Side-chain preferences of a minibinder against a Chryseobacterium sorting domain

The surface covered by the binder consisted of several beta strands and their adjoining loops on a T9SS type A sorting domain-containing protein from Chryseobacterium. It combined nonpolar side chains, including a loop methionine, with a few charged ones.

Target sequence: MVAKDKFTVFPNPVKSVLYIKPNDVKEYYYQIYNMSGQLVKSGKFENEKTDLSSLISGAYLMRINNSEVLVKIIKE

Starting minibinder, 93 residues: ESPREIINRLIRELEELIRALRRILRQLRAGEDLREQAERAFLFFEAISRDAREFMRRHPRFDEEKKRRIRFYLAMAKFIVGQIKEALRRRSQ

The predicted pose of the binder on its target:
Amino acid sequence: MVAKDKFTVFPNPVKSVLYIKPNDVKEYYYQIYNMSGQLVKSGKFENEKTDLSSLISGAYLMRINNSEVLVKIIKE
Amino acid sequence: ESPREIINRLIRELEELIRALRRILRQLRAGEDLREQAERAFLFFEAISRDAREFMRRHPRFDEEKKRRIRFYLAMAKFIVGQIKEALRRRSQ
């Protein structure tokens, strides 16, 4: 069984705070990239959440725990 | 989020993606090392394409004019992606 990809982030679109729903107990680190592929934010979900208020409105790709699958998030 | 809001957002995303891809191609041709940025932009193209395909499946007869525009932008983006991949291949020779 491949254990990656057992997480969901919400809400999407997100205004400020993005939540993650874990299927098991572990820490979730992330990187966020803009449409030009540039890293614009990195961090860790704390208490299953992270504050994205610093991002301007737009579409981003989020990588979690070096997953091979990136999630498109919409910041409002 | 209504179908109208979704289709309008997909159009804006594709317009922004096309601009980003064109910039990446120009910079690669000018000699900048943008392989990782290009590969992430390809993943963006895949994500937007997936969302567009899902929209078309869920709303088969909604706003045919905007759907034609989306298909046109997807084709443009795909063409530029091909040019970027060619540029990257030449750099590794």

Helices 1 and 2 of the binder lay against the target loop from N34 to G37 and against nearby target residues, among them Y33, A59, Y60, L61, L70, K72 and I74. Structures and outcomes alike were computed by a model that predicts and rates interfaces, and nothing was measured in a laboratory. Each candidate was made from, and compared with, the best design so far.

The first candidate, E1->T + F44->Y, was strongly disfavored by the calculation. Binder E1 had only grazed target P13, whereas F44, on helix 2, had rested against target N34, M35, A59, Y60, L61 and K72. The variant could not be placed reliably. Burying a tyrosine hydroxyl there may have been costly, although the two mutations were not separated.

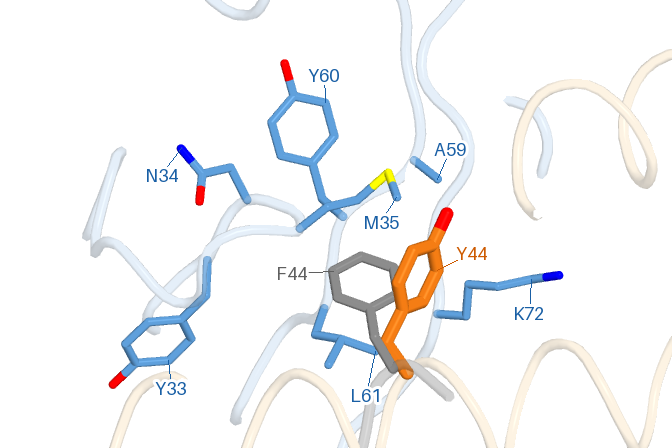
Binder F44->Y, with the old side chain in gray, the new one in orange, and target residues including M35, Y60 and L61 in blue. Throughout, dashed lines are the polar contacts of just the one model drawn; the text goes by what most predictions agree on, which may be fewer bonds.

With E13->A + D51->L, predicted affinity decreased sharply. Binder E13 on helix 1 and D51 on helix 2 had each formed a salt bridge with target K72. No dependable arrangement emerged, plausibly because the nonpolar replacements left that lysine without either of its countercharges.

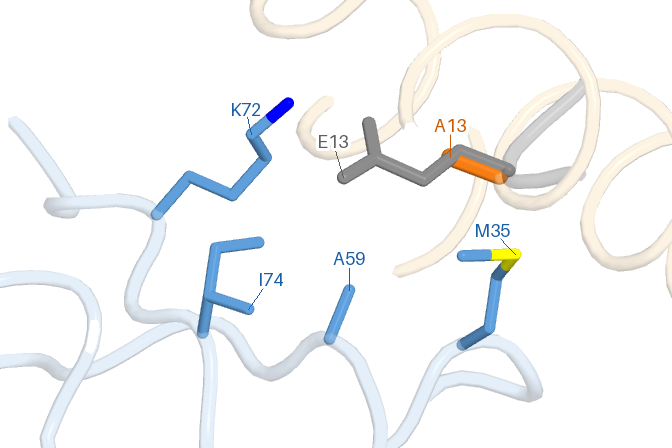
Binder E13->A, overlaid on the earlier pose, with target M35, A59, K72 and I74.

E16->M scored below the starting design. The glutamate, on binder helix 1, had leaned on target M35. A second methionine might seem a natural partner for that residue, but the modelled complex became uncertain, and the original contact did not explain why.

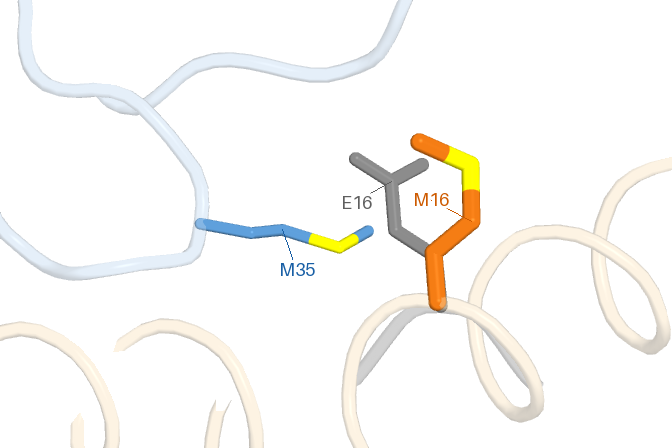
Binder E16->M beside target M35.

E13->D was predicted to be highly deleterious. Aspartate kept the negative charge but was one methylene shorter than the glutamate that had touched target A59 and paired with K72. The binder's placement was no longer secure, which suggested that reach mattered here and that charge alone was insufficient.

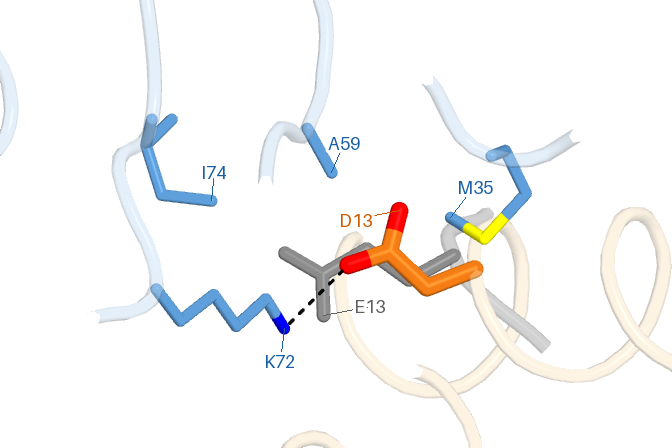
Binder E13->D with target M35, A59, K72 and I74.

The candidate D51->V scored far below the starting design. It removed the helix 2 salt bridge to target K72 and yielded no trustworthy complex. Binder E13 apparently could not compensate alone, although the poor fit of beta-branched valine to helices may also have contributed.

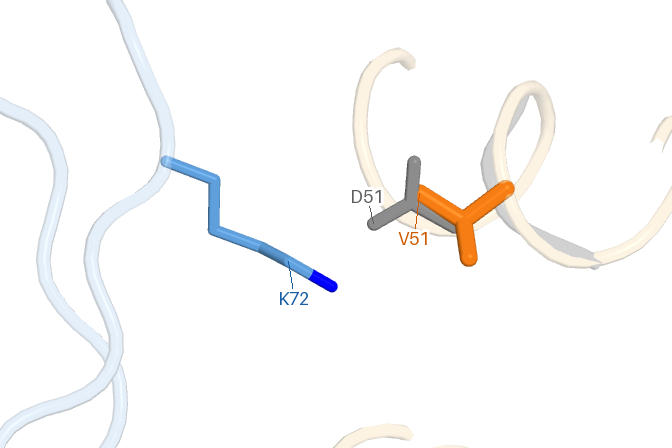
Binder D51->V, superimposed on the earlier pose, near target K72.

Q37->S + F44->Y was predicted to be very harmful. On binder helix 2, Q37 had lain against target G37, which a serine might not reach, and F44 again acquired a hydroxyl. The docking was unresolved. Tyrosine had now appeared in two large losses, making it the likelier cause, but it was never tested alone.

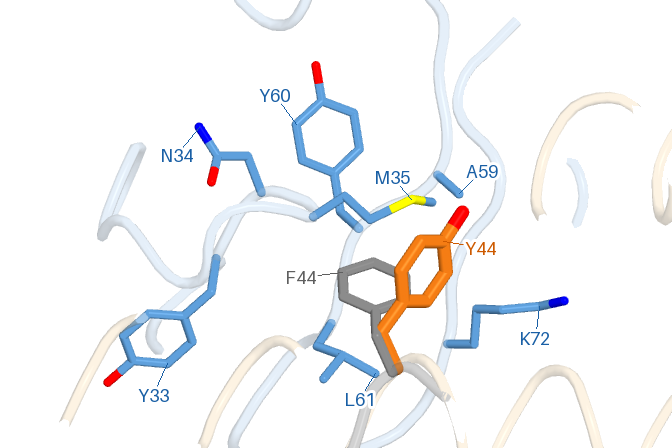
Binder F44->Y, laid onto the earlier pose, among target residues including M35, A59, Y60 and L61.

For I48->Q, predicted affinity fell steeply. This isoleucine on binder helix 2 had made only glancing contact with target M35 and K72, too little to account for the result, and the variant had no reliable placement. A polar amide may have disturbed nonpolar packing that supported the binding face.

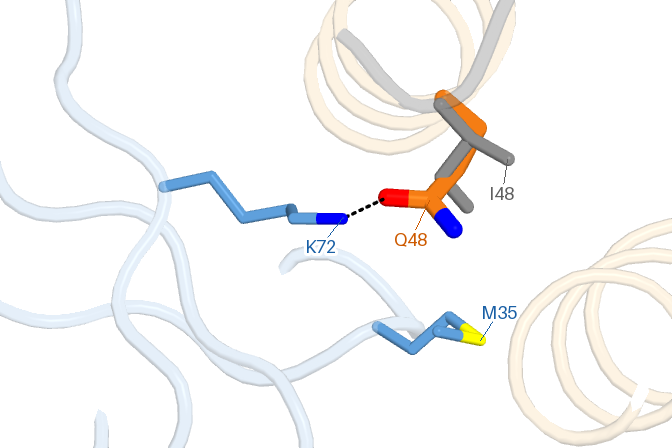
Binder I48->Q with target M35 and K72.

F44->S was heavily disfavored by the calculation. The phenylalanine ring had spanned the target's M35 loop and the strand from A59 to L61. A small polar serine presumably left that space unfilled, and no convincing complex was obtained. This single mutation showed directly that the prediction depended on binder position 44.

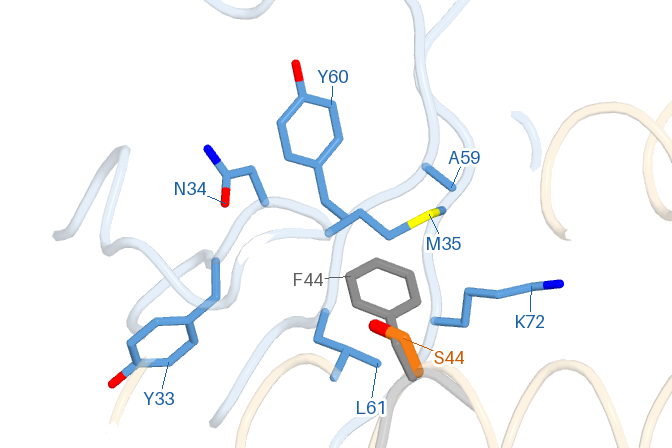
Binder F44->S, overlaid on the earlier pose, with target residues including N34, M35, Y60 and L61.

R9->I was predicted to be deleterious. The arginine, on binder helix 1, had lain along target I74. Although isoleucine is chemically suited to such a neighbor, the binder's position became doubtful. The long, flexible arginine may have made a contact that a short, branched side chain could not reproduce.

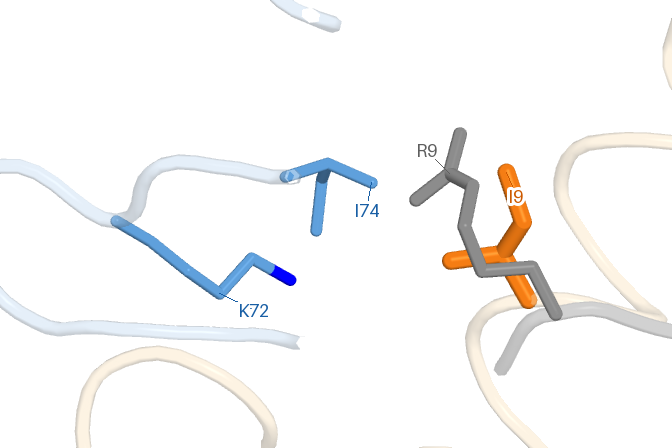
Binder R9->I near target K72 and I74.

R9->W + E13->I scored far below the starting design. These helix 1 mutations put a bulky ring at the position facing target I74 and removed a carboxylate paired with target K72. No reliable structure was available to apportion the effect, but the result agreed with the earlier losses on replacing E13.

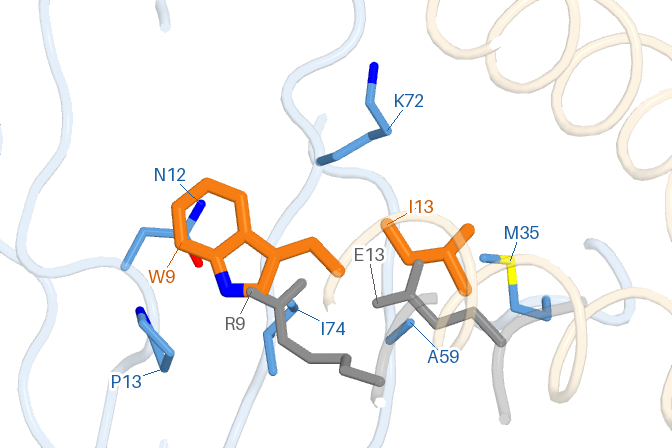
Binder R9->W + E13->I with target residues including P13, A59, K72 and I74.

With R23->H + F44->L, predicted affinity decreased greatly. Binder R23, on helix 1, had hydrogen-bonded to target S36, and the variant could not be docked with confidence. Leucine kept position 44 nonpolar but lacked the broad, flat ring, so shape may have mattered there, though a contribution from the histidine could not be excluded.

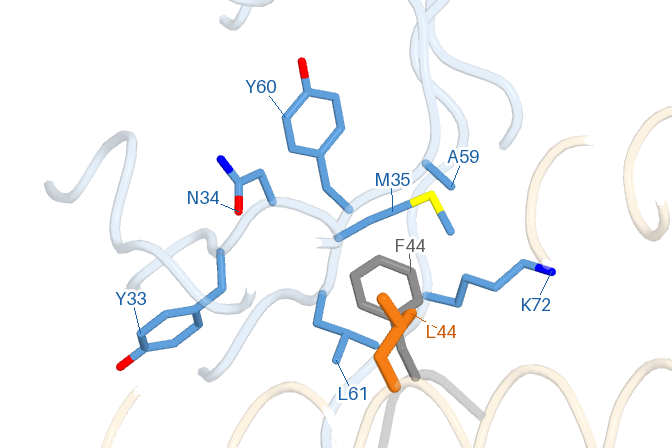
Binder F44->L among target residues including M35, A59, Y60 and L61.

E16->S + R23->N was disfavored by the calculation. Binder S16 still touched target M35, but N23 had no stable partner in place of the hydrogen bond to target S36, and binder A20 lost its contact with M35. The shorter side chains appeared to cover this loop less completely, and either could have been responsible.

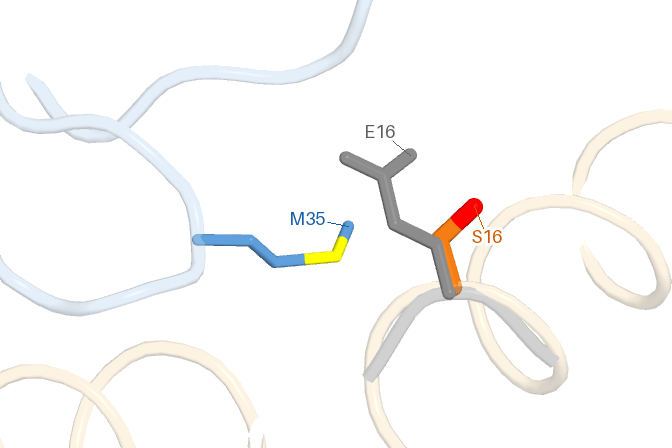
Binder E16->S next to target M35.

A47->W was predicted to be harmful. The alanine, on binder helix 2, had sat against target K72. With tryptophan the arrangement of the two proteins was uncertain, perhaps because the large indole crowded the lysine and the salt bridges around it.

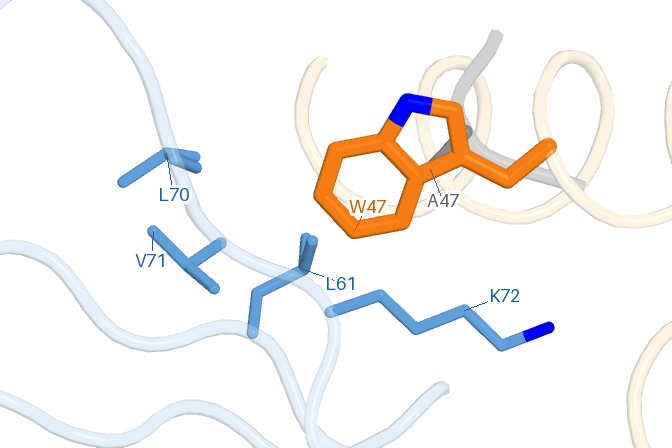
Binder A47->W with target L61, L70, V71 and K72.

The candidate A41->E scored far below the starting design, which was still the best design so far. Binder A41, on helix 2, had merely brushed target M35, so losing that contact explained little. The variant gave no dependable complex. A larger, charged side chain was possibly hard to accommodate so close to the methionine.

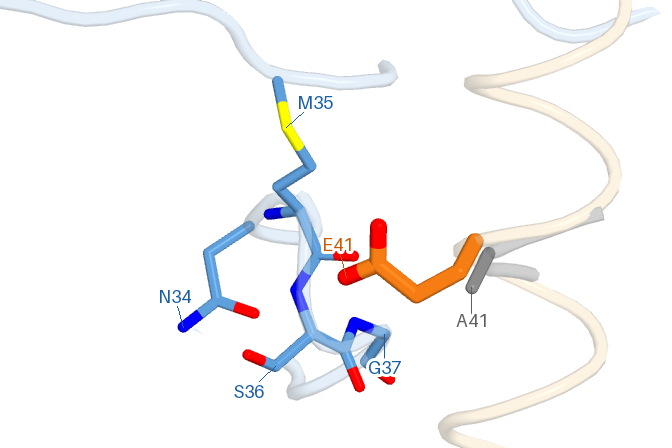
Binder A41->E, superimposed on the earlier pose, beside target N34, M35, S36 and G37.

E5->R + I24->L was favored by the calculation. Both positions lay on binder helix 1. E5 had made no lasting contact with the target, whereas R5 formed a salt bridge with target E76; L24 only skimmed target S36, as the isoleucine had. The new charge pair was the more evident explanation, but neither mutation was isolated. Both were carried forward in the new best design so far.

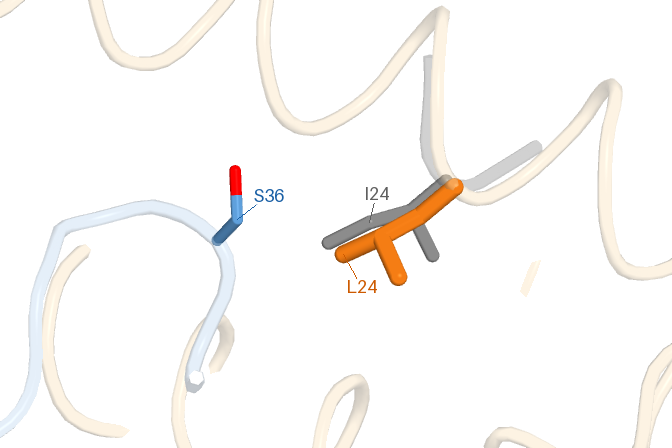
Binder I24->L near target S36.

On this background, Q37->D + R40->L was predicted to be deleterious. On helix 2, binder R40 had rested on target Y33 and G37 and hydrogen-bonded to the G37 backbone. L40 kept the packing without the bond, while D37 gave up the glutamine's contact with G37 for a marginal one with target S36. Elsewhere, binder E13 lost packing against target M35 and K72, and binder A20 against M35. Binder A47 gained contact with K72, and binder E1 approached the like-charged target E76. Looser coverage of the M35 loop may have caused the decline, which could not be assigned to one mutation.

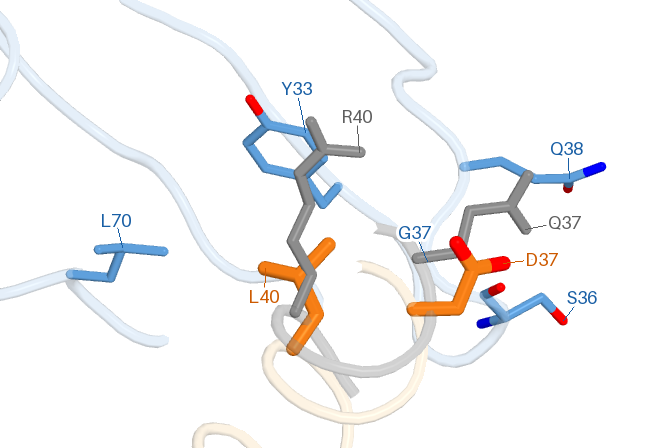
Binder Q37->D + R40->L with target Y33, S36, G37, Q38 and L70.

A20->I produced a large decrease in predicted affinity. The alanine methyl, on binder helix 1, had fitted against target M35, and with isoleucine the binder could not be positioned reliably. The added bulk probably exceeded the room available beside the methionine.

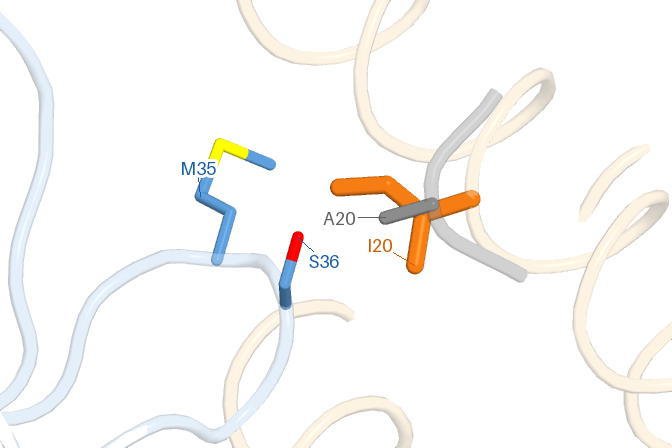
Binder A20->I beside target M35 and S36.

R40->I produced a large increase in predicted affinity. Like the arginine, isoleucine lay against target Y33 and G37, although it could not form the backbone hydrogen bond. Binder A47 gained contact with target K72, while F44 lost its own. A compact nonpolar side chain may have suited the tyrosine and glycine surface better than a flexible, charged one. Leucine had touched the same residues in a disfavored candidate, so either side-chain shape or the accompanying Q37->D could have made the difference. The mutation was kept in the best design so far.

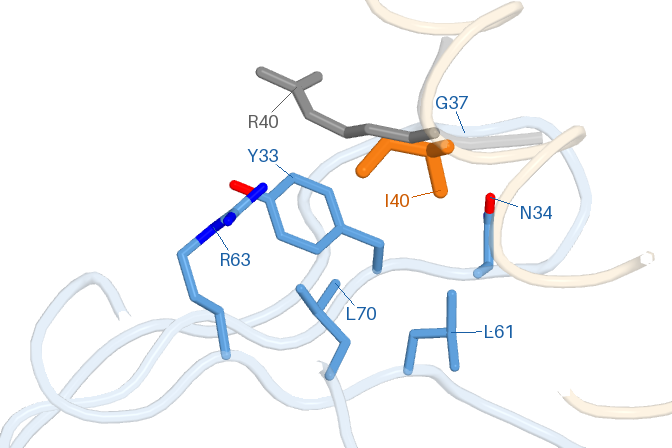
Binder R40->I with target residues including Y33, G37, L61 and L70.

E16->Q was predicted to be neutral. Glutamine on binder helix 1 met target M35 just as glutamate had, suggesting that the charge was dispensable. Given the lower ranking of methionine and of the serine-containing pair, a polar side chain of about this length seemed suitable. The mutation was not retained.

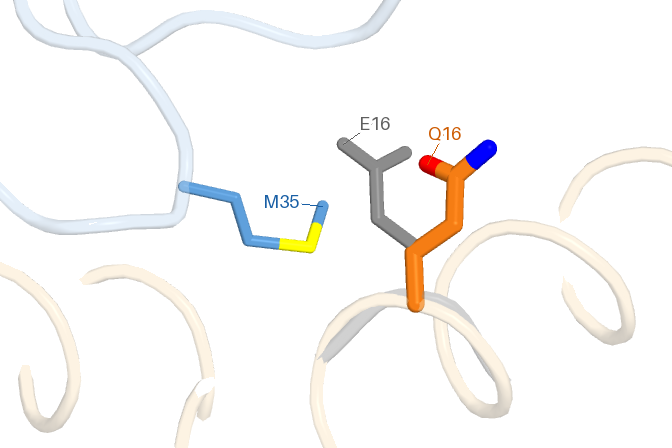
Binder E16->Q against target M35.

The best design overall carried E5->R + I24->L + R40->I. It scored far above the starting design, and its interface was predicted with confidence.

Final sequence: ESPRRIINRLIRELEELIRALRRLLRQLRAGEDLREQAEIAFLFFEAISRDAREFMRRHPRFDEEKKRRIRFYLAMAKFIVGQIKEALRRRSQ

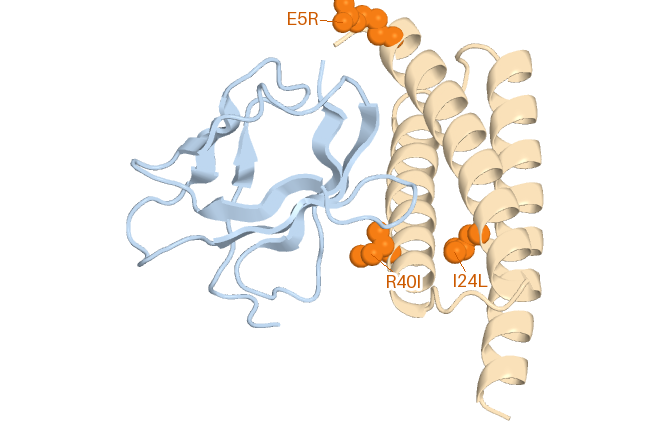
The final complex, with the target in pale blue, the binder in pale orange, and the side chains from E5->R + I24->L + R40->I as orange spheres.

Taken together, the predictions favored a binder with phenylalanine at position 44, spanning the target's M35 loop and the strand from A59 to L61, and with two carboxylates directed at target K72: a full-length glutamate at 13 and an aspartate at 51. They favored isoleucine over arginine at binder position 40, against target Y33 and G37, and arginine over isoleucine at 9, against target I74. Arginine at 5, paired with target E76, was also favored, although only in combination with leucine at 24. Binder position 16 accepted glutamate or glutamine beside target M35.

The changes to avoid, according to the calculation, were shortening E13, removing either acidic partner of target K72, and replacing F44, most clearly with a small polar residue. The predictions also favored keeping alanine at binder positions 20, 41 and 47 over the bulky or charged replacements tried, and a nonpolar side chain at 48, even though positions 41 and 48 made little direct contact with the target.